Biochemist: The target is the ribonuclease VapC from unclassified Gemmatimonadota, possibly just one domain of it. The site spans helix, strand and loop residues.

Target sequence: MGPRILVDTGAWLAVFHRRDQYHDPAAAELRRLRAARTPLVVTNLVLAELHLHLVHGLGPARAADHLETLKSDPLIEEVFADQDLQAAALADWIRRFDDQAFTFTDAVSFALMRARRIPAAFTFDRHFSVAGFRMVPAGRR

Starting minibinder: MSSSEELLKGFSEEKRRAFKRDPGFAARENYEDFKAAGEPVPPEDIEFIRQMLAQAKELLASAKDPEAREKAEFRVKIYGNLLEEMERDRAAQ

The two are predicted to dock like this:
């Protein structure tokens, strides 16, 4: 069983949105992670962002179906962004990397990855590499 | 004790702030936390650092001005140091 992988909003959107430029590599990576039974981690902030985008892109019924599927998946752990994670996100990531446009959601993910020793993220956002984390799938930007 | 802050010794405060934003410095800090917690060293993480070192060497070779060269030199040094440490740690586990 491999180490846990954090999944960001963009990766989920790529999986669920057939016309996304990253759909094919995202779908393939998710299949690979599930086949390996890799534990996946999401934050409540990622799920909130994802839901907003899915409602807009797919409509409320399909958005709810996807969210329910993710919340019921035994391989997916949802972590709530508590006060300590939010403080670390601001101090260690947003304030420190003042030359980057890190979103608060991304900075919380970085703080969580440090706190929970999660070495890699399923993402297409180069900010994860700037933050010093490995990105999967490999060989993309 | 050897730490990511040891690599910053001798630099001005302005340069320390810039180097603390370096992806290699962030990667080293992440590894230091993983190591302190006793986490095993996955081979995928070693390969990631090896790839980042190779990219840093390419940046150094193509650096066009002294500032770009200094940043690339720092990145090569920190990823190289990190890779050697990770390889030692994995061999010992």
């Amino acid at each position: 069983m491999g180490p846990r992988i954090l999944v960001d909003t963009g990766a989920w959107l790529a999986v669920f949105h057939r016309r996304d430029q990253y759909h094919d590599p995202a779908a393939a990576e998710l299949r690979r992670l599930r086949a390996a039974r890799t534990p996946l981690v999401v934050t409540n902030l990622v799920l909130a962002e994802l839901h907003l985008h899915l409602v807009h892109g797919l409509g409320p019924a399909r958005a709810a179906d996807h969210l329910e599927t993710l919340k019921s998946d035994p391989l997916i752990e949802e972590v709530f962004a508590d006060q300590d994670l939010q403080a670390a996100a601001l101090a260690d990531w947003i304030r420190r990397f003042d030359d980057q446009a890190f979103t608060f959601t991304d900075a919380v993910s970085f703080a969580l990855m440090r706190a929970r020793r999660i070495p890699a993220a399923f993402t297409f956002d180069r900010h994860f590499s700037v933050a010093g984390f490995r990105m999967v799938p490999a060989g993309r930007r | 004790m050897s730490s990511s802050e040891e690599l910053l010794k001798g630099f001005s405060e302005e340069k320390r702030r810039a180097f603390k934003r370096d992806p290699g410095f962030a990667a080293r800090e992440n590894y230091e936390d993983f190591k302190a917690a006793g986490e095993p060293v996955p081979p995928e993480d070693i390969e990631f650092i090896r790839q980042m070192l190779a990219q840093a060497k390419e940046l150094l070779a193509s650096a066009k001005d002294p500032e770009a060269r200094e940043k690339a030199e720092f990145r090569v040094k920190i990823y190289g140091n990190l890779l050697e440490e990770m390889e030692r740690d994995r061999a010992a586990q």

Structural biologist: Every structure and outcome here is computed, and none of these binders has been made or assayed. Initially, binder helix 2 meets the target's Arg96 to Asp98 loop. Helix 3 crosses target Val130 to Phe133 and reaches Arg114 and Arg117, while helix 4 meets target Phe133 and Arg134.

Biochemist: Is binding weaker or stronger with p.Glu39Asp/p.Phe48Trp?

Structural biologist: Stronger, by prediction. In the binder's loop, Glu39 only grazes target Arg117, whereas the shorter Asp39 forms a salt bridge. In helix 4, Trp48 keeps phenylalanine's contacts with target Phe133 and Arg134, and its broader ring also covers Gly132. Either change could outweigh binder Phe34 losing target Ile118. This becomes the parent sequence.

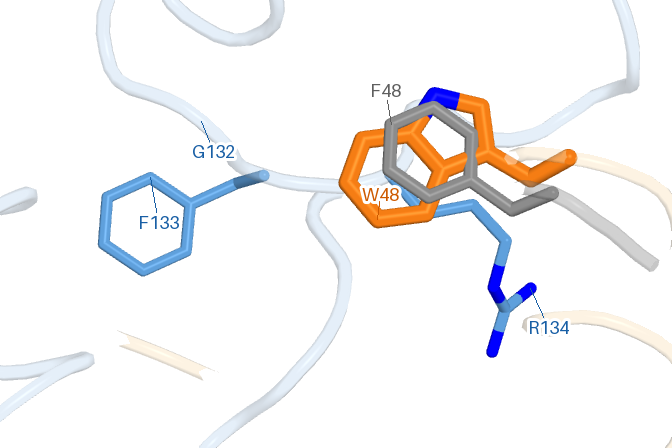
The p.Phe48Trp change beside target Gly132, Phe133 and Arg134, with the old side chain gray, the new one orange and target residues blue. Throughout, dashed lines are the polar contacts of just the one model drawn; some don't hold up in repeat predictions, and the text doesn't count them.

Biochemist: Would you estimate that p.Ala26Gln/p.Phe34Trp improves, impairs or maintains binding?

Structural biologist: It likely impairs it greatly, so the parent sequence stays. In helix 3, Gln26 adds target Phe97 to alanine's contact with Ala131. However, Trp34 keeps target Pro119 but loses Arg117, and binder Asn30 stops resting against target Arg114. The added bulk may disturb how this helix sits.

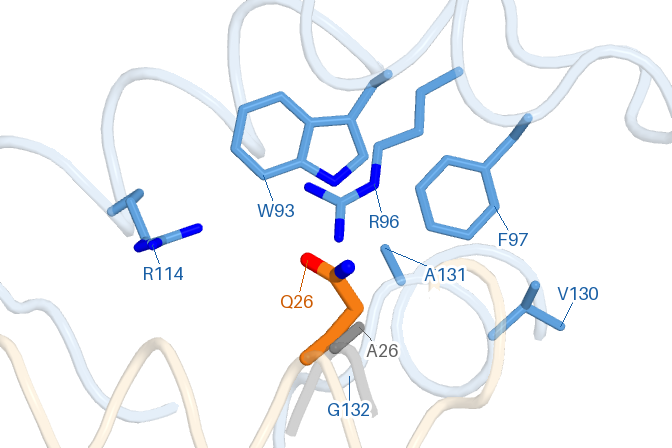
The p.Ala26Gln change near target Phe97 and Ala131.

Biochemist: Does p.Leu7Phe/p.Lys15Glu/p.Lys20Arg/p.Arg28Gln improve recognition of the target?

Structural biologist: Yes, predicted recognition improves, and all four changes carry forward. Binder positions 7, 15 and 28 make no lasting target contact before or after. Arg20 keeps lysine's backbone hydrogen bond to target Arg96, and binder Asp39 actually loses its salt bridge. The contacts don't explain this gain.

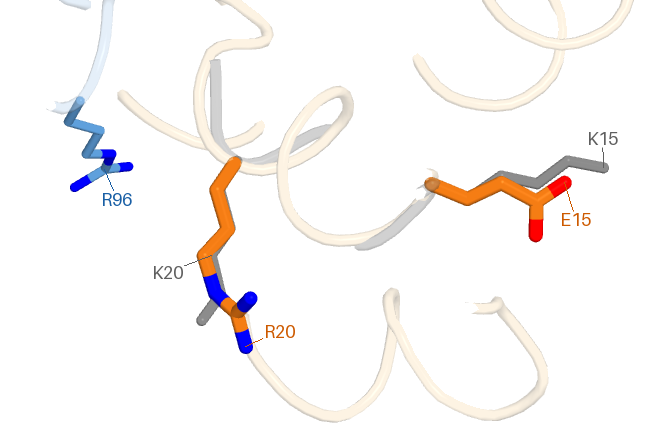
The p.Lys15Glu/p.Lys20Arg changes, shown with target Arg96.

Biochemist: True or false: p.Arg21Leu/p.Ala27Leu strengthens binding.

Structural biologist: False; predicted binding is far weaker, with no reliable placement of the binder. Leu21 in helix 2 cannot reproduce arginine's salt bridges to target Asp98 and Asp99. Leu27 in helix 3 may be too large where alanine meets target Gly132. Neither is kept.

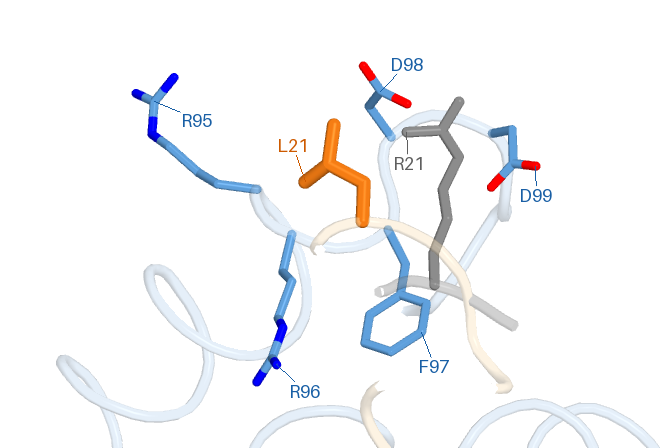
The p.Arg21Leu change with target Phe97, Asp98 and Asp99.

Biochemist: Weaker or stronger with p.Arg20Trp/p.Asp45Trp?

Structural biologist: Much weaker in the prediction, and the bound arrangement is uncertain. Tryptophan removes the charge that pairs Asp45, in helix 4, with target Arg134. Binder position 20 could in principle retain its backbone bond to target Arg96, though a large ring may fit poorly. The parent sequence stands.

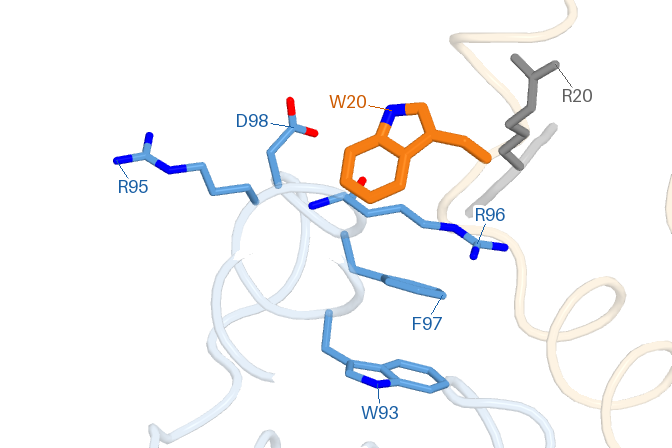
The p.Arg20Trp change overlaid on the parent sequence's pose, near target Arg96.

Biochemist: What is your estimate for p.Phe34Ile/p.Pro43Ala?

Structural biologist: It likely improves binding, and both changes are kept. Ile34 only brushes target Arg117 and Pro119, which phenylalanine lies against, but binder Asp39 regains its salt bridge to Arg117. The smaller side chain may leave that arginine room to pair. Position 43, in helix 4, has no stable target contact either way, though alanine could help the helix form.

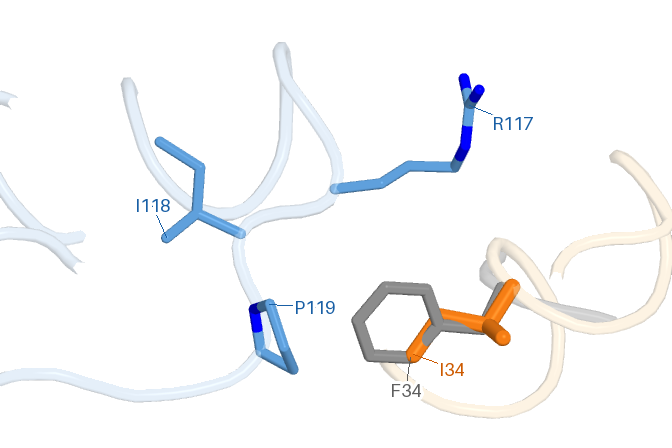
The p.Phe34Ile change beside target Arg117, Ile118 and Pro119.

Biochemist: Does p.Ala27Met/p.Trp48Phe confer better recognition?

Structural biologist: No, modelled recognition worsens sharply, and both are dropped. Met27 still meets target Gly132, but Phe48 gives up tryptophan's contacts with Gly132 and Phe133 and scarcely reaches Arg134. The binder shifts, and its Asn30 loses packing against target Arg114. Crowding at 27 and reduced coverage at 48 are both plausible causes.

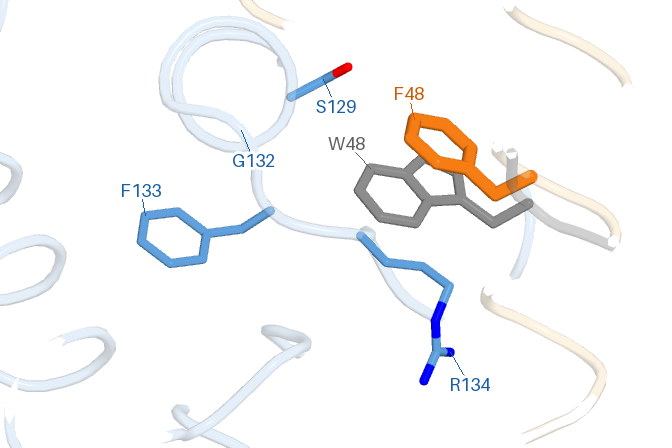
The p.Trp48Phe change with target Gly132, Phe133 and Arg134.

Biochemist: True or false: p.Ala27Lys/p.Asp45Met tightens binding.

Structural biologist: False; computed binding is far weaker, and no convincing complex emerges. Lysine puts a long, charged chain where alanine fits against target Gly132, while neutral methionine cannot replace aspartate's salt bridge to target Arg134. Either could be responsible, and neither carries forward.

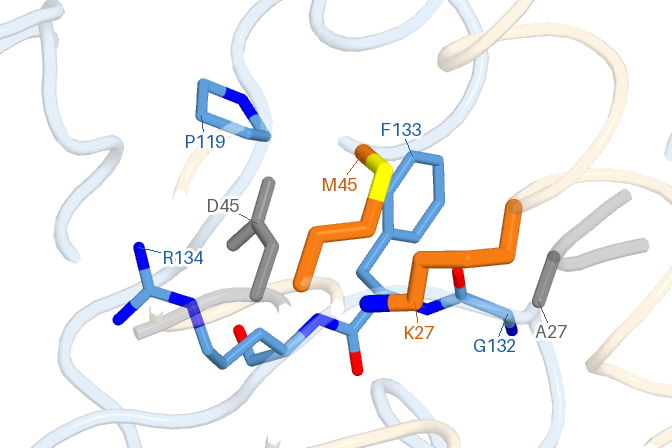
The p.Ala27Lys/p.Asp45Met changes overlaid on the parent sequence's pose, near target Gly132 and Arg134.

Biochemist: Is the binder with p.Ala37Leu/p.Trp48His weaker or stronger?

Structural biologist: Far weaker, as modelled, so it is set aside. Leu37 in helix 3 touches target Arg117 as alanine does, but binder Asp39 loses its bridge to that arginine. His48 retains target Arg134 while losing Gly132 and Phe133, suggesting that a smaller, more polar ring covers this patch poorly.

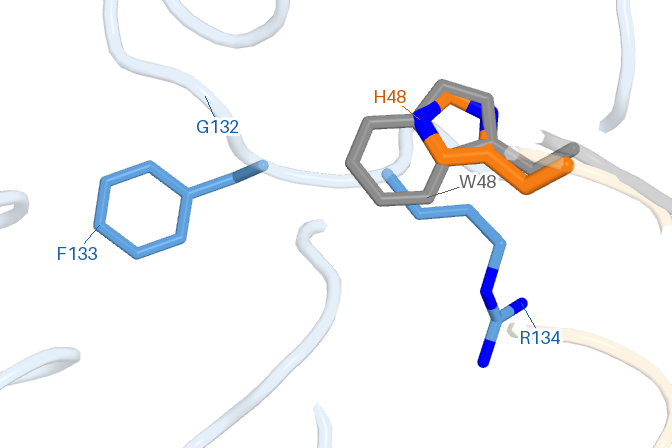
The p.Trp48His change beside target Gly132, Phe133 and Arg134.

Biochemist: Should p.Arg20His/p.Arg21Glu improve, impair or maintain binding?

Structural biologist: It likely impairs it severely, leaving the binder's position unresolved. In the parent sequence, which stays, Arg20 bonds through its backbone to target Arg96, and Arg21 lies against Arg96 and Phe97 while pairing with Asp98 and Asp99. Those target acids would probably repel Glu21; histidine's share is unclear.

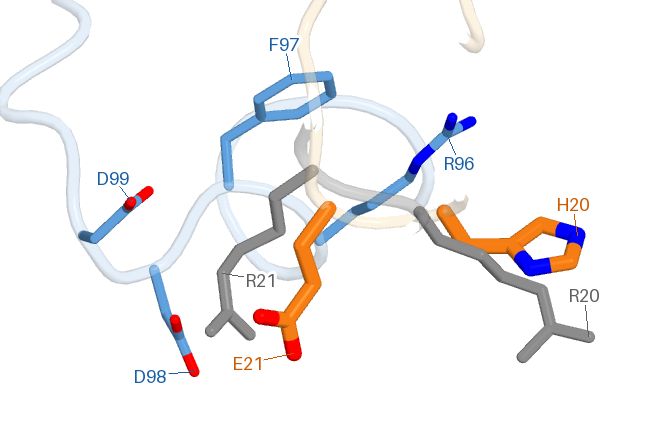
The p.Arg20His/p.Arg21Glu changes overlaid on the parent sequence's pose, with target Arg96 to Asp99.

Biochemist: Is recognition improved by p.Arg20Met/p.Arg21Lys/p.Glu29Gln/p.Glu44Pro?

Structural biologist: No, predicted recognition is much worse, and none is retained. The binder docks differently: positions 20 and 21 leave the target loop despite lysine's positive charge, and Gln29 lacks glutamate's salt bridges to target Arg96 and Arg114. Position 44 trades a glancing contact with target Arg134 for packing against Ser129. This trial cannot single out a cause.

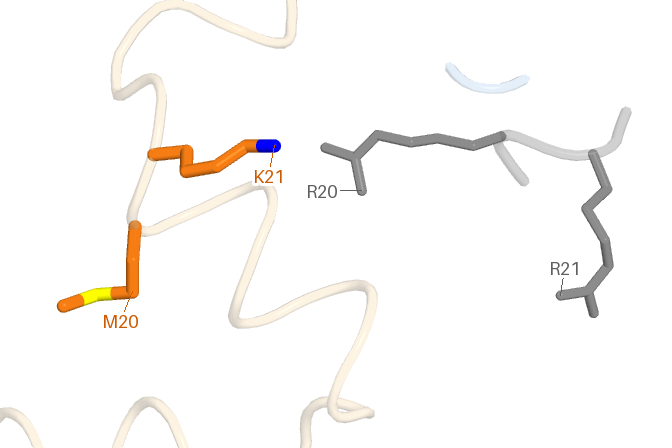
The p.Arg20Met/p.Arg21Lys changes, with the old binder overlaid on the new pose.

Biochemist: True or false: p.Arg21Tyr/p.Ile34Met strengthens binding.

Structural biologist: False; expected binding falls steeply, with no dependable docking. Tyrosine might lie against target Phe97, but it lacks arginine's charge for Asp98 and Asp99. Met34 replaces an isoleucine that just skims target Arg117 and Pro119, and its effect cannot be separated. Both are discarded.

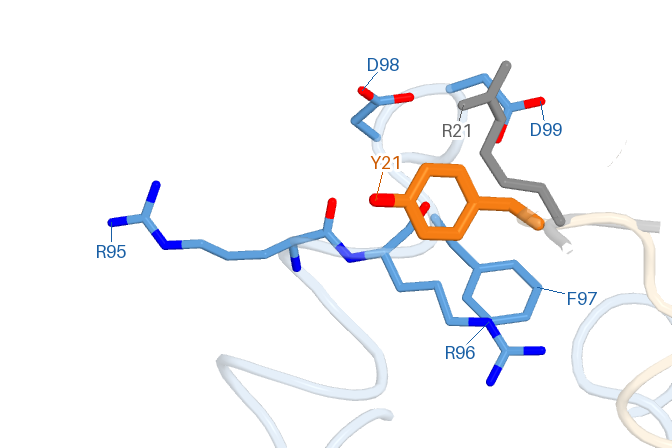
The p.Arg21Tyr change overlaid on the parent sequence's pose, near target Phe97, Asp98 and Asp99.

Biochemist: Weaker or stronger with p.Ala26His/p.Asp39Ser?

Structural biologist: Much weaker, by prediction, and without a trustworthy bound structure. Histidine may crowd the spot where Ala26 lightly meets target Phe97, Ala131 and Gly132. Serine removes the charge that pairs binder Asp39 with target Arg117. The parent sequence is unchanged.

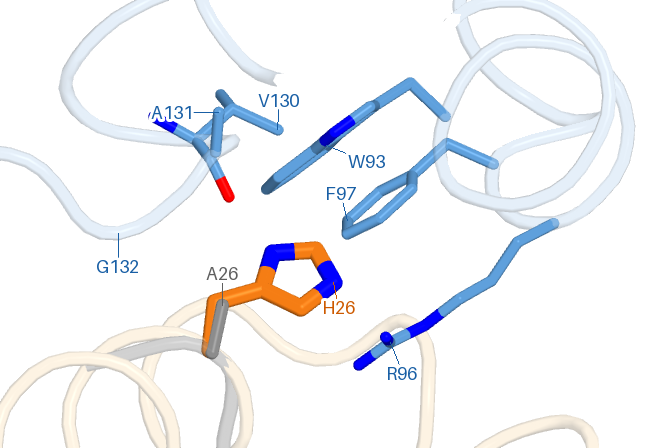
The p.Ala26His change overlaid on the parent sequence's pose, near target Phe97, Ala131 and Gly132.

Biochemist: How would you expect p.Ser4Ala/p.Pro42Ala to affect binding?

Structural biologist: It likely improves it, and both join the parent sequence. Neither position 4 in helix 1 nor loop position 42 holds a target contact before or after, so the contacts offer no explanation. An effect on the binder's own fold is possible.

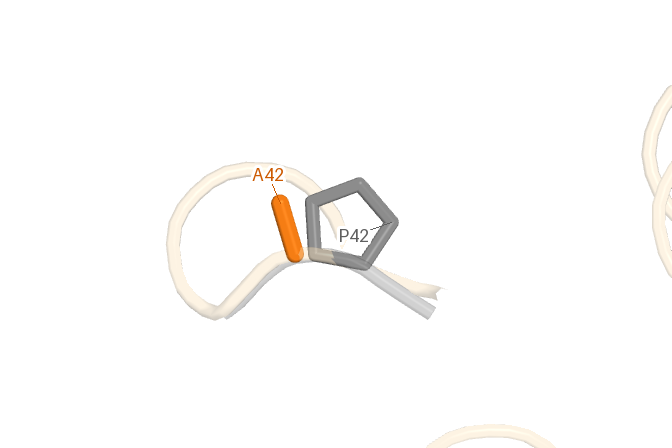
The p.Pro42Ala change in the binder.

Biochemist: Does p.Pro23Val/p.Ala27Gln give better recognition?

Structural biologist: No, computed recognition worsens greatly, and the binder cannot be placed with confidence. In helix 3, Pro23 rests on target Val130 and Ala27 on Gly132. Branched valine or the longer glutamine may spoil that close fit. Neither is adopted.

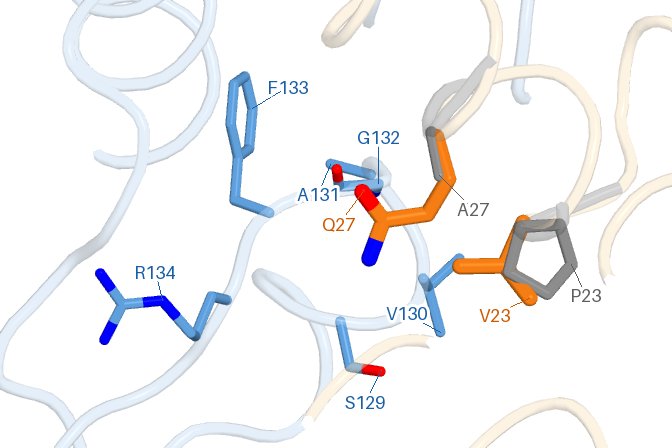
The p.Pro23Val/p.Ala27Gln changes overlaid on the parent sequence's pose, near target Val130 and Gly132.

Biochemist: True or false: p.Ala26Val/p.Glu29Gln strengthens binding.

Structural biologist: False; predicted binding gets weaker, so the parent sequence stays. Where alanine makes only light contacts, Val26 presses against target Trp93, Ala131 and Gly132. Gln29 swaps a salt bridge to target Arg96 for hydrogen bonds to Arg96 and Arg114. Binder Arg21 and Ile34 gain packing, but Pro23 loses target Val130, and Ala27 and Asn30 lose target Gly132. Valine may lever the helix away, or the missing charge may matter.

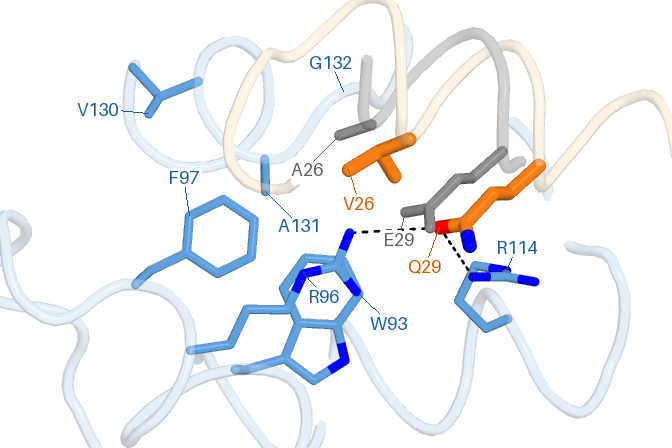
The p.Ala26Val/p.Glu29Gln changes with target Trp93, Arg96, Arg114, Ala131 and Gly132.

Biochemist: Which design is best overall?

Structural biologist: The one carrying p.Ser4Ala/p.Leu7Phe/p.Lys15Glu/p.Lys20Arg/p.Arg28Gln/p.Phe34Ile/p.Glu39Asp/p.Pro42Ala/p.Pro43Ala/p.Phe48Trp. It is predicted to be far better than the start, with a confidently modelled interface.

Final sequence: MSSAEEFLKGFSEEERRAFRRDPGFAAQENYEDIKAAGDPVAAEDIEWIRQMLAQAKELLASAKDPEAREKAEFRVKIYGNLLEEMERDRAAQ

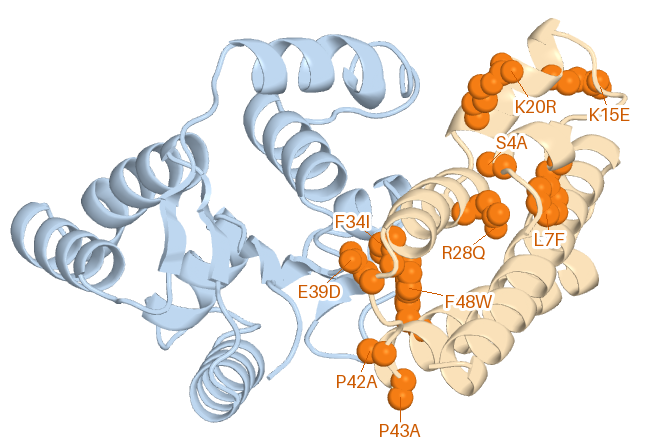
The final complex, with the target pale blue, the binder pale orange and side chains that differ from the start as orange spheres.

Biochemist: What does this target want from a binder?

Structural biologist: The predictions favor matched charges around a closely seated helix. Binder Glu29, Asp33, Asp39 and Asp45 pair with target Arg96, Arg114, Arg117 and Arg134, respectively. Binder Arg21 supplies packing and positive charge at the target's Arg96 to Asp99 loop, beside the backbone bond from position 20.

In the middle, they favor compact Pro23, Ala26 and Ala27 against target Val130 to Gly132, with binder Asn30 hydrogen bonding to target Arg114 and the Gly132 backbone. The preferred designs also have a broad tryptophan at 48 over target Gly132 to Arg134, and isoleucine at 34.

They argue against enlarging binder positions 26 or 27, replacing Arg21, neutralizing the paired acids or shrinking Trp48. Because every trial combines changes, each of these preferences remains an inference.